The starting design is a 71-residue minibinder that lays two helices against a PIG-L family deacetylase from Chloroflexota. All structures and binding effects described here come from computed models of the complex, not from measurement.

Target sequence: MVEIITDPPGRVLIVTPHPDDAEGGCGGTMGKWVKESGTQIVVLMCTNGDKGTSDRDLDPETLAGIREIEQNNASNVLGVQGVVFLGYPDGTLEDSYRYRGEVVREIRRHRPEIIFGIDPYRSISHTHRDHRMSGQVALDAAFTYAWSPLHYPEQIIEEGLSPHMVNEAYLWGTETPDVFIDVEDYLELKADSLSAHASQMQRRTPEDRLRRIKEGTGKQGELVGLKHAEGFRRIQFQLGTTSWAMLHR

Starting binder sequence: SKADGMTPAEKKARRQDHLNVLAELEIMLEQLEALDASPEISGADRAQTERFIAMLKELIRRVKQSIELLG

The binder's first helix follows a target loop, with D17, H18, V21 and L25 lying along G160 to P163. Binder E24 forms a salt bridge with target R111 and a hydrogen bond to S162, while K2 and R14 meet the target's acidic pair E158 and E159. Binder M28, L56 and L59 gather around target P149. Along the second helix, F52 and M55 cover target L150, and L59, R62, V63 and S66 surround target I157.

The first variant, M28E, ranks lower than the starting design. The methionine rests on target P149, whereas the glutamate variant cannot be placed reliably on the target. A charged group is probably a poor partner for the nonpolar proline ring.

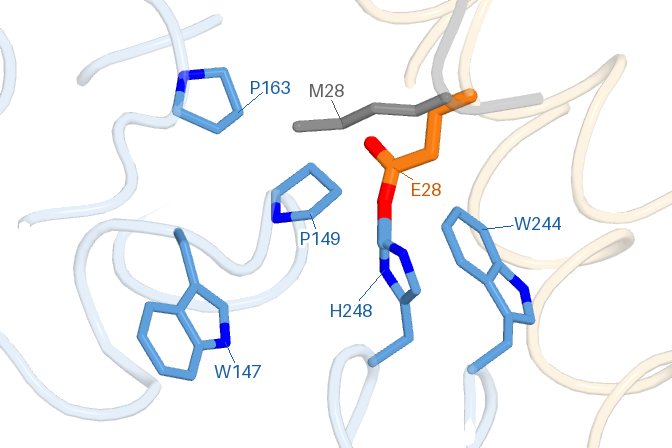
Binder mutation M28E near target P149, P163 and W244, with the old side chain in gray, the new one in orange and target residues in blue. Dashes in these pictures mark polar contacts in a single prediction; the discussion ignores those that don't recur across predictions.

Q48E/L56V/R62F is predicted to weaken binding. In the starting design, Q48 has no stable partner, L56 touches target P149 and R62 lies against target I157; the variant's binding mode is uncertain. Valine may fall short of the proline, and the more negative charge may suit this acidic region poorly, but the three effects cannot be separated.

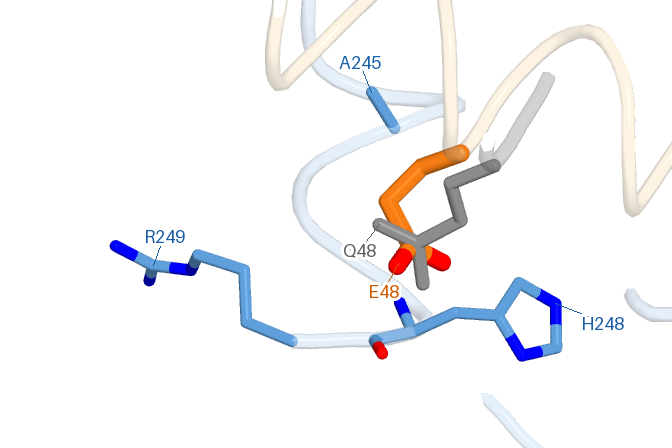
Binder mutation Q48E with target A245, H248 and R249.

With M28S, the design ranks far lower than the start. No dependable arrangement of the complex emerges. Serine is short and polar, so it presumably cannot supply the nonpolar surface that methionine offers target P149, a shortcoming it would share with glutamate.

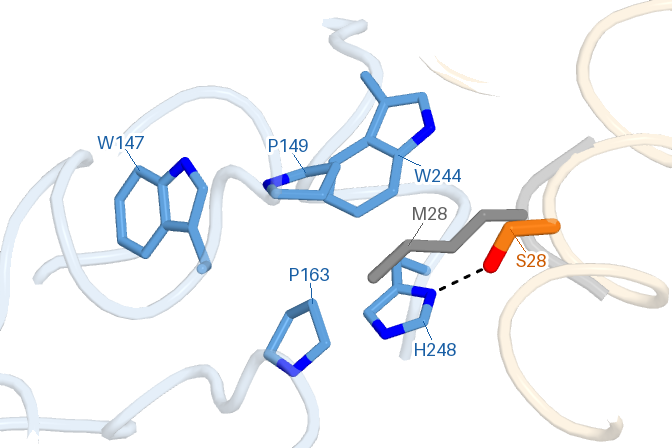
Binder mutation M28S with target P149, P163 and W244.

R14E is predicted to weaken binding greatly. The arginine, in the first helix, donates a hydrogen bond to the backbone of target E158 and leans on E159. Glutamate leaves the binder's position unresolved, plausibly because it brings a negative charge up to two acidic side chains.

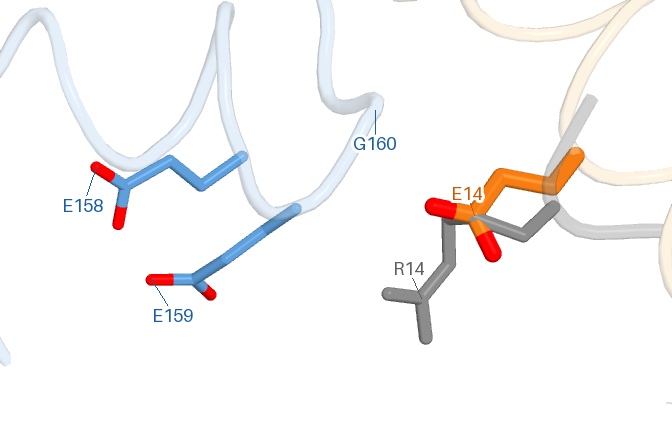
Binder mutation R14E beside target E158, E159 and G160.

F52D ranks higher than the start and becomes the best design so far. Phenylalanine at this second-helix position contacts target L150, W244 and H248. Aspartate keeps the L150 contact, gives up W244 and forms a hydrogen bond with H248. A polar partner for the histidine appears to be worth more here than aromatic bulk.

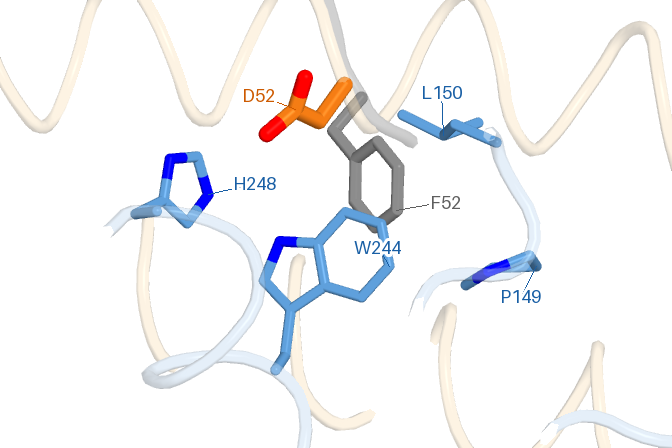
Binder mutation F52D among target L150, W244 and H248.

Built on the F52D design, R14E/D52S/L59W ranks far lower. It replaces the arginine beside target E158, the aspartate bonded to H248 and the leucine that touches P149, I156 and I157, and its own contacts cannot be assigned with confidence. R14E is already unfavorable alone, so the result says little about the serine or the tryptophan.

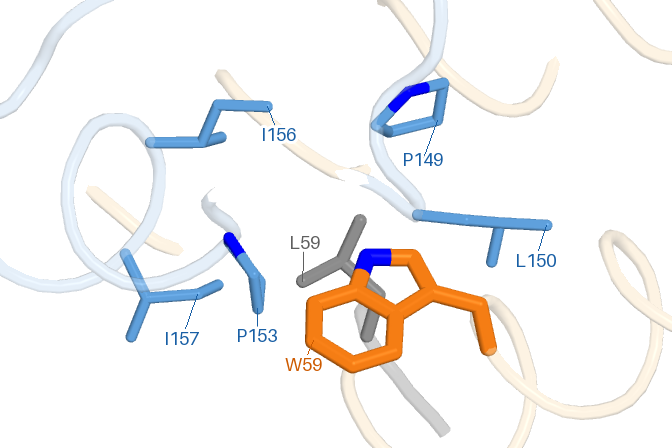
Binder mutation L59W with target P149, I156 and I157.

M28F is predicted to weaken binding relative to the F52D design. In that background, methionine reaches target P149, P163 and W244; phenylalanine keeps both prolines but misses the tryptophan. Taken with the glutamate and serine variants, this suggests that the site prefers a side chain that is flexible as well as nonpolar.

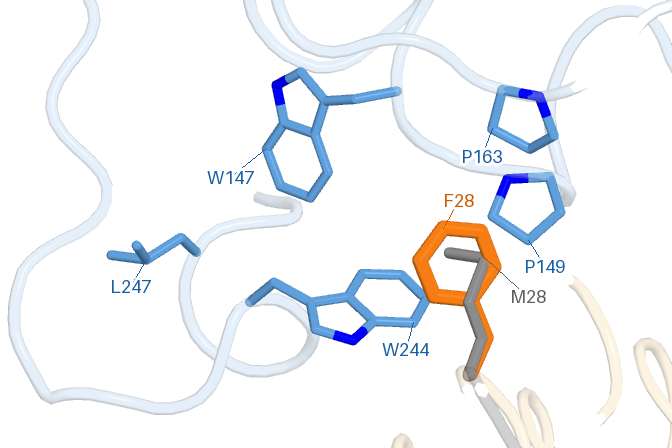
Binder mutation M28F near target P149, P163 and W244.

V63W ranks far below the best design so far. Valine, late in the second helix, sits against target I157, and with tryptophan the model finds no convincing fit. The large ring system probably needs more room than this close approach allows.

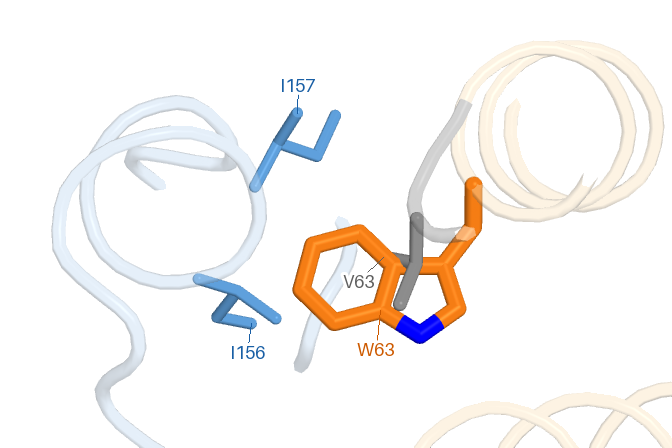
Binder mutation V63W beside target I156 and I157.

L59I is predicted to strengthen binding and is carried forward with F52D. Leucine contacts target P149, I156 and I157, whereas isoleucine contacts L150, P153 and I157. Moving the branch closer to the backbone may match this nonpolar surface better. The gain comes even though binder E24 loses its salt bridge to target R111 in this model.

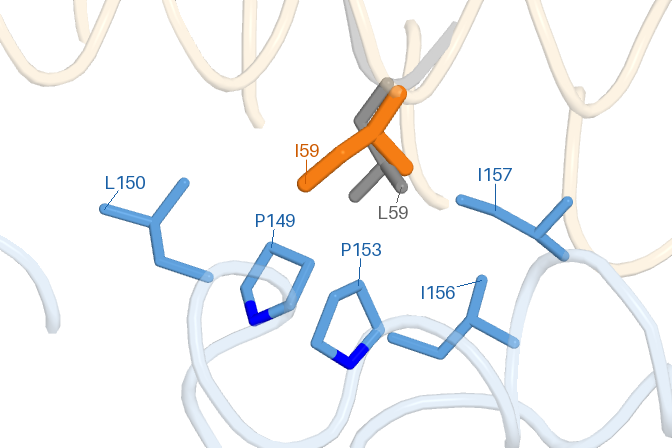
Binder mutation L59I among target P149, L150, P153, I156 and I157.

V21L/T49E/R62M ranks far lower than F52D/L59I. Valine lies on target G160, L161 and S162, and leucine exchanges L161 for I156. Position 49, previously unengaged, gains a hydrogen bond to target S243, while methionine at 62 keeps the I157 contact. Binder D17 also loses its hold on target G160. The larger leucine might push the first helix off the loop, although no single mutation can be blamed.

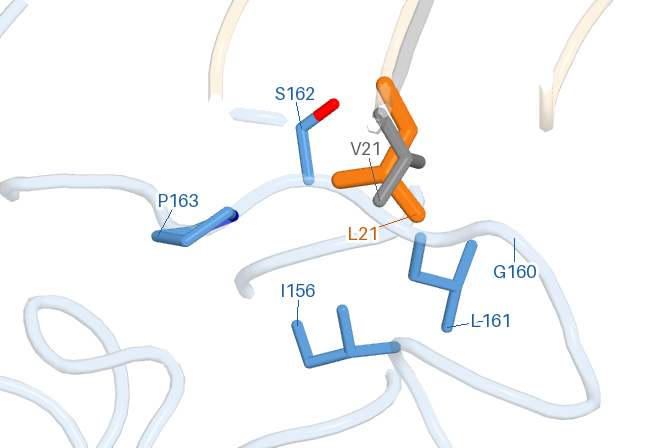
Binder mutation V21L with target I156, G160, L161 and S162.

V21A ranks higher and joins F52D/L59I in the best design so far. Of valine's partners, alanine retains only target S162. Binder H18 moves its hydrogen bond from the backbone of target I157 to that of I156 and now rests against I157, while binder E24 loses its bond to S162. A smaller side chain may let the helix settle more comfortably, but the contacts alone do not explain the gain.

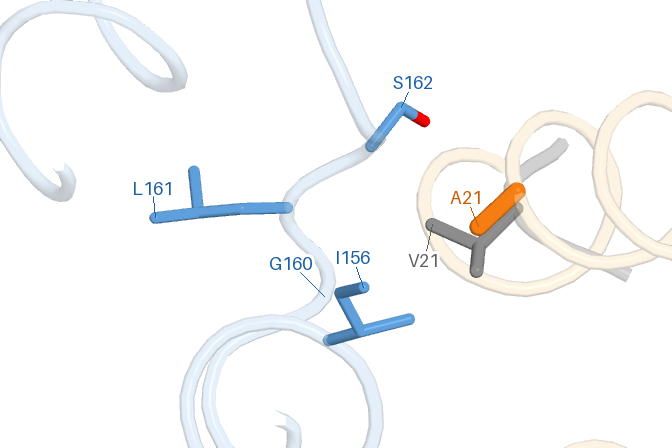
Binder mutation V21A against target G160, L161 and S162.

R14M leaves predicted binding about the same and is not kept. By this stage the arginine only leans on target E159, and methionine merely grazes E158 to G160. Binder H18 returns its hydrogen bond to target I157 while ceasing to lie against it, and binder Q48 meets target H248. Arginine thus seems dispensable in this background.

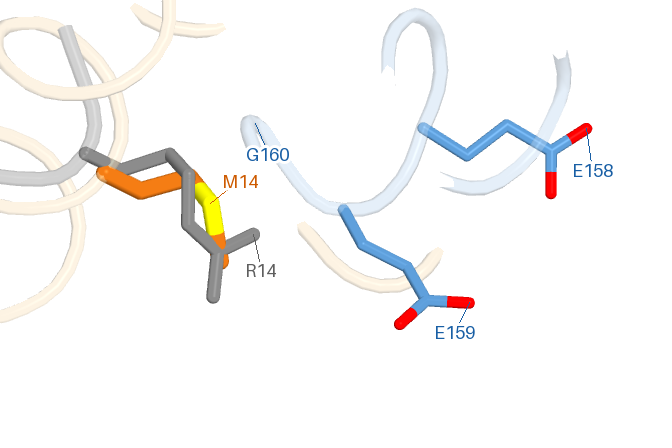
Binder mutation R14M near target E158, E159 and G160.

For H18V, the prediction is weaker binding. This first-helix histidine bonds to the backbone of target I156 and touches I157, E158 and G160, whereas valine makes only glancing contact with I157 and G160. Its shorter reach and lack of a hydrogen-bonding group probably account for the loss.

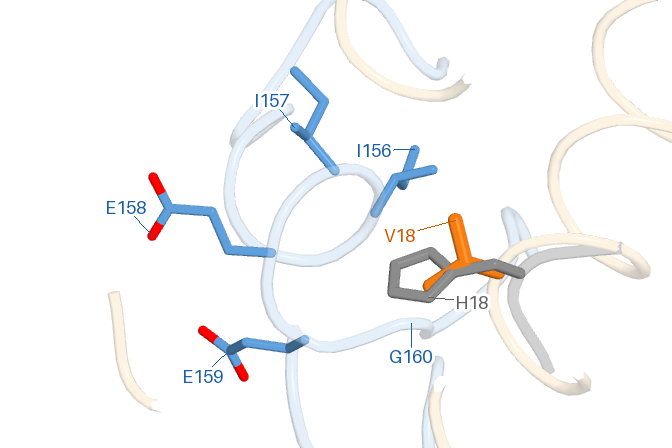
Binder mutation H18V alongside target I156 to G160.

D17N/R62M/V63Y ranks far lower than the best design so far. Beforehand, D17 touches target G160, R62 touches I157, and V63 touches both I156 and I157; afterwards the complex is too uncertain to interpret. Crowding by tyrosine would agree with V63W, though R62M also appears in another poorly ranked combination and D17N is not tested alone.

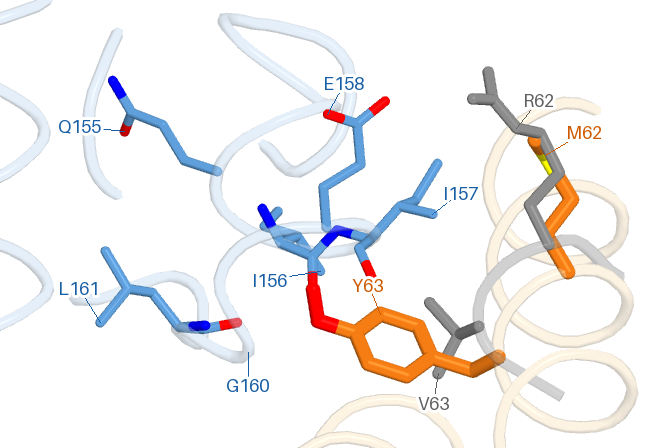
Binder mutations V63Y and R62M with target I156, I157 and G160.

A3Y/E30A/M55Q is predicted to strengthen binding, and all three mutations are retained. In the binder's N-terminal loop, tyrosine forms a hydrogen bond to the backbone of target E158, where alanine had no lasting contact. Position 30 engages the target in neither form, and glutamine at 55 covers target L150 as methionine did. Elsewhere, binder K2 settles against target E158, Q48 meets H248, and H18 trades its I156 bond and I157 packing for a bond to the I157 backbone. The tyrosine is a plausible contributor, but its share is not isolated.

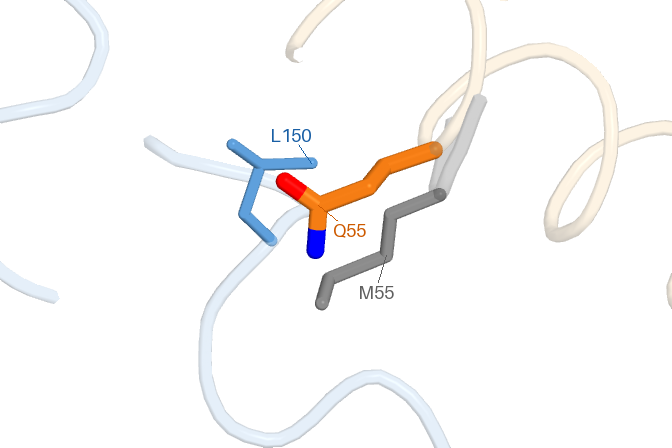
Binder mutation M55Q beside target L150.

R14S ranks about level with this new design and is not adopted. Arginine now only brushes target E158 to G160, and serine has no persistent partner. Since both serine and methionine are tolerated, the penalty for R14E more likely reflects its negative charge than the loss of arginine, although the backgrounds differ.

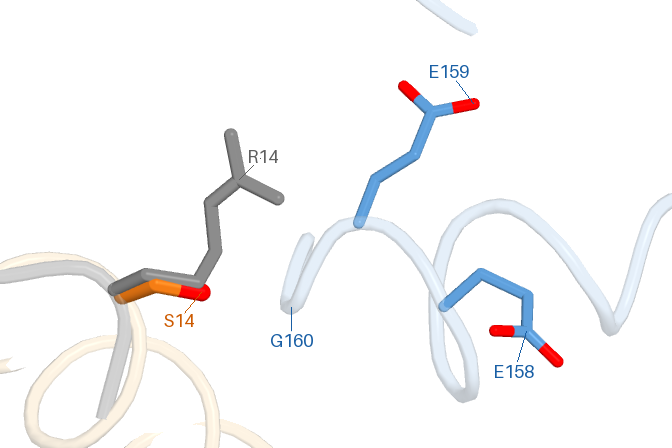
Binder mutation R14S near target E158, E159 and G160.

The best design overall is A3Y/V21A/E30A/F52D/M55Q/L59I, which ranks far higher than the start and has a confidently predicted interface.

Final binder sequence: SKYDGMTPAEKKARRQDHLNALAELEIMLAQLEALDASPEISGADRAQTERDIAQLKEIIRRVKQSIELLG

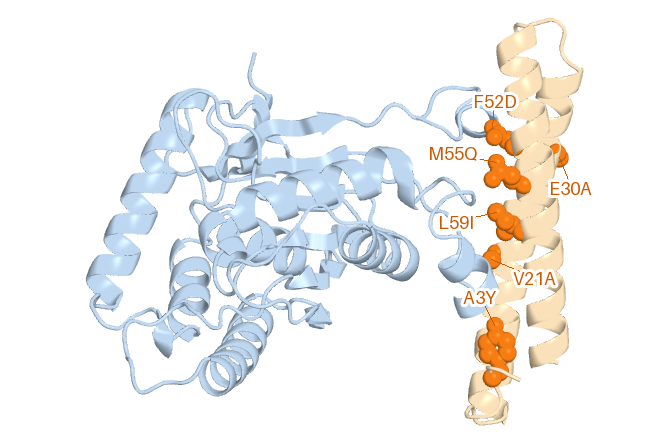
The whole final complex, with the target in pale blue, the binder in pale orange and side chains that differ from the start as orange spheres.

For this target, the predictions favor a closely fitted nonpolar center with polar contacts around it. Flexible methionine is preferred at binder position 28, where it spans target P149, P163 and W244, supported by L25 and L56 on P149. Isoleucine at 59 suits target L150, P153 and I157, and compact valine at 63 suits I156 and I157. Position 21, facing the target loop at S162, does best with a small residue such as alanine.

Around this center, the models favor hydrogen-bonding side chains: histidine at binder position 18 for the target backbone near I157, and aspartate at 52 for target H248. The final model also has salt bridges from binder K2, E24 and R62 to target E158, R111 and E154, respectively, and hydrogen bonds from binder Y3, Q31, Q48 and S66, though none of these is tested individually. Position 14 accepts arginine, methionine or serine. What the predictions disfavor is negative charge at 14, a polar or rigid aromatic replacement at 28, a short nonpolar residue at 18 and a bulky ring at 63.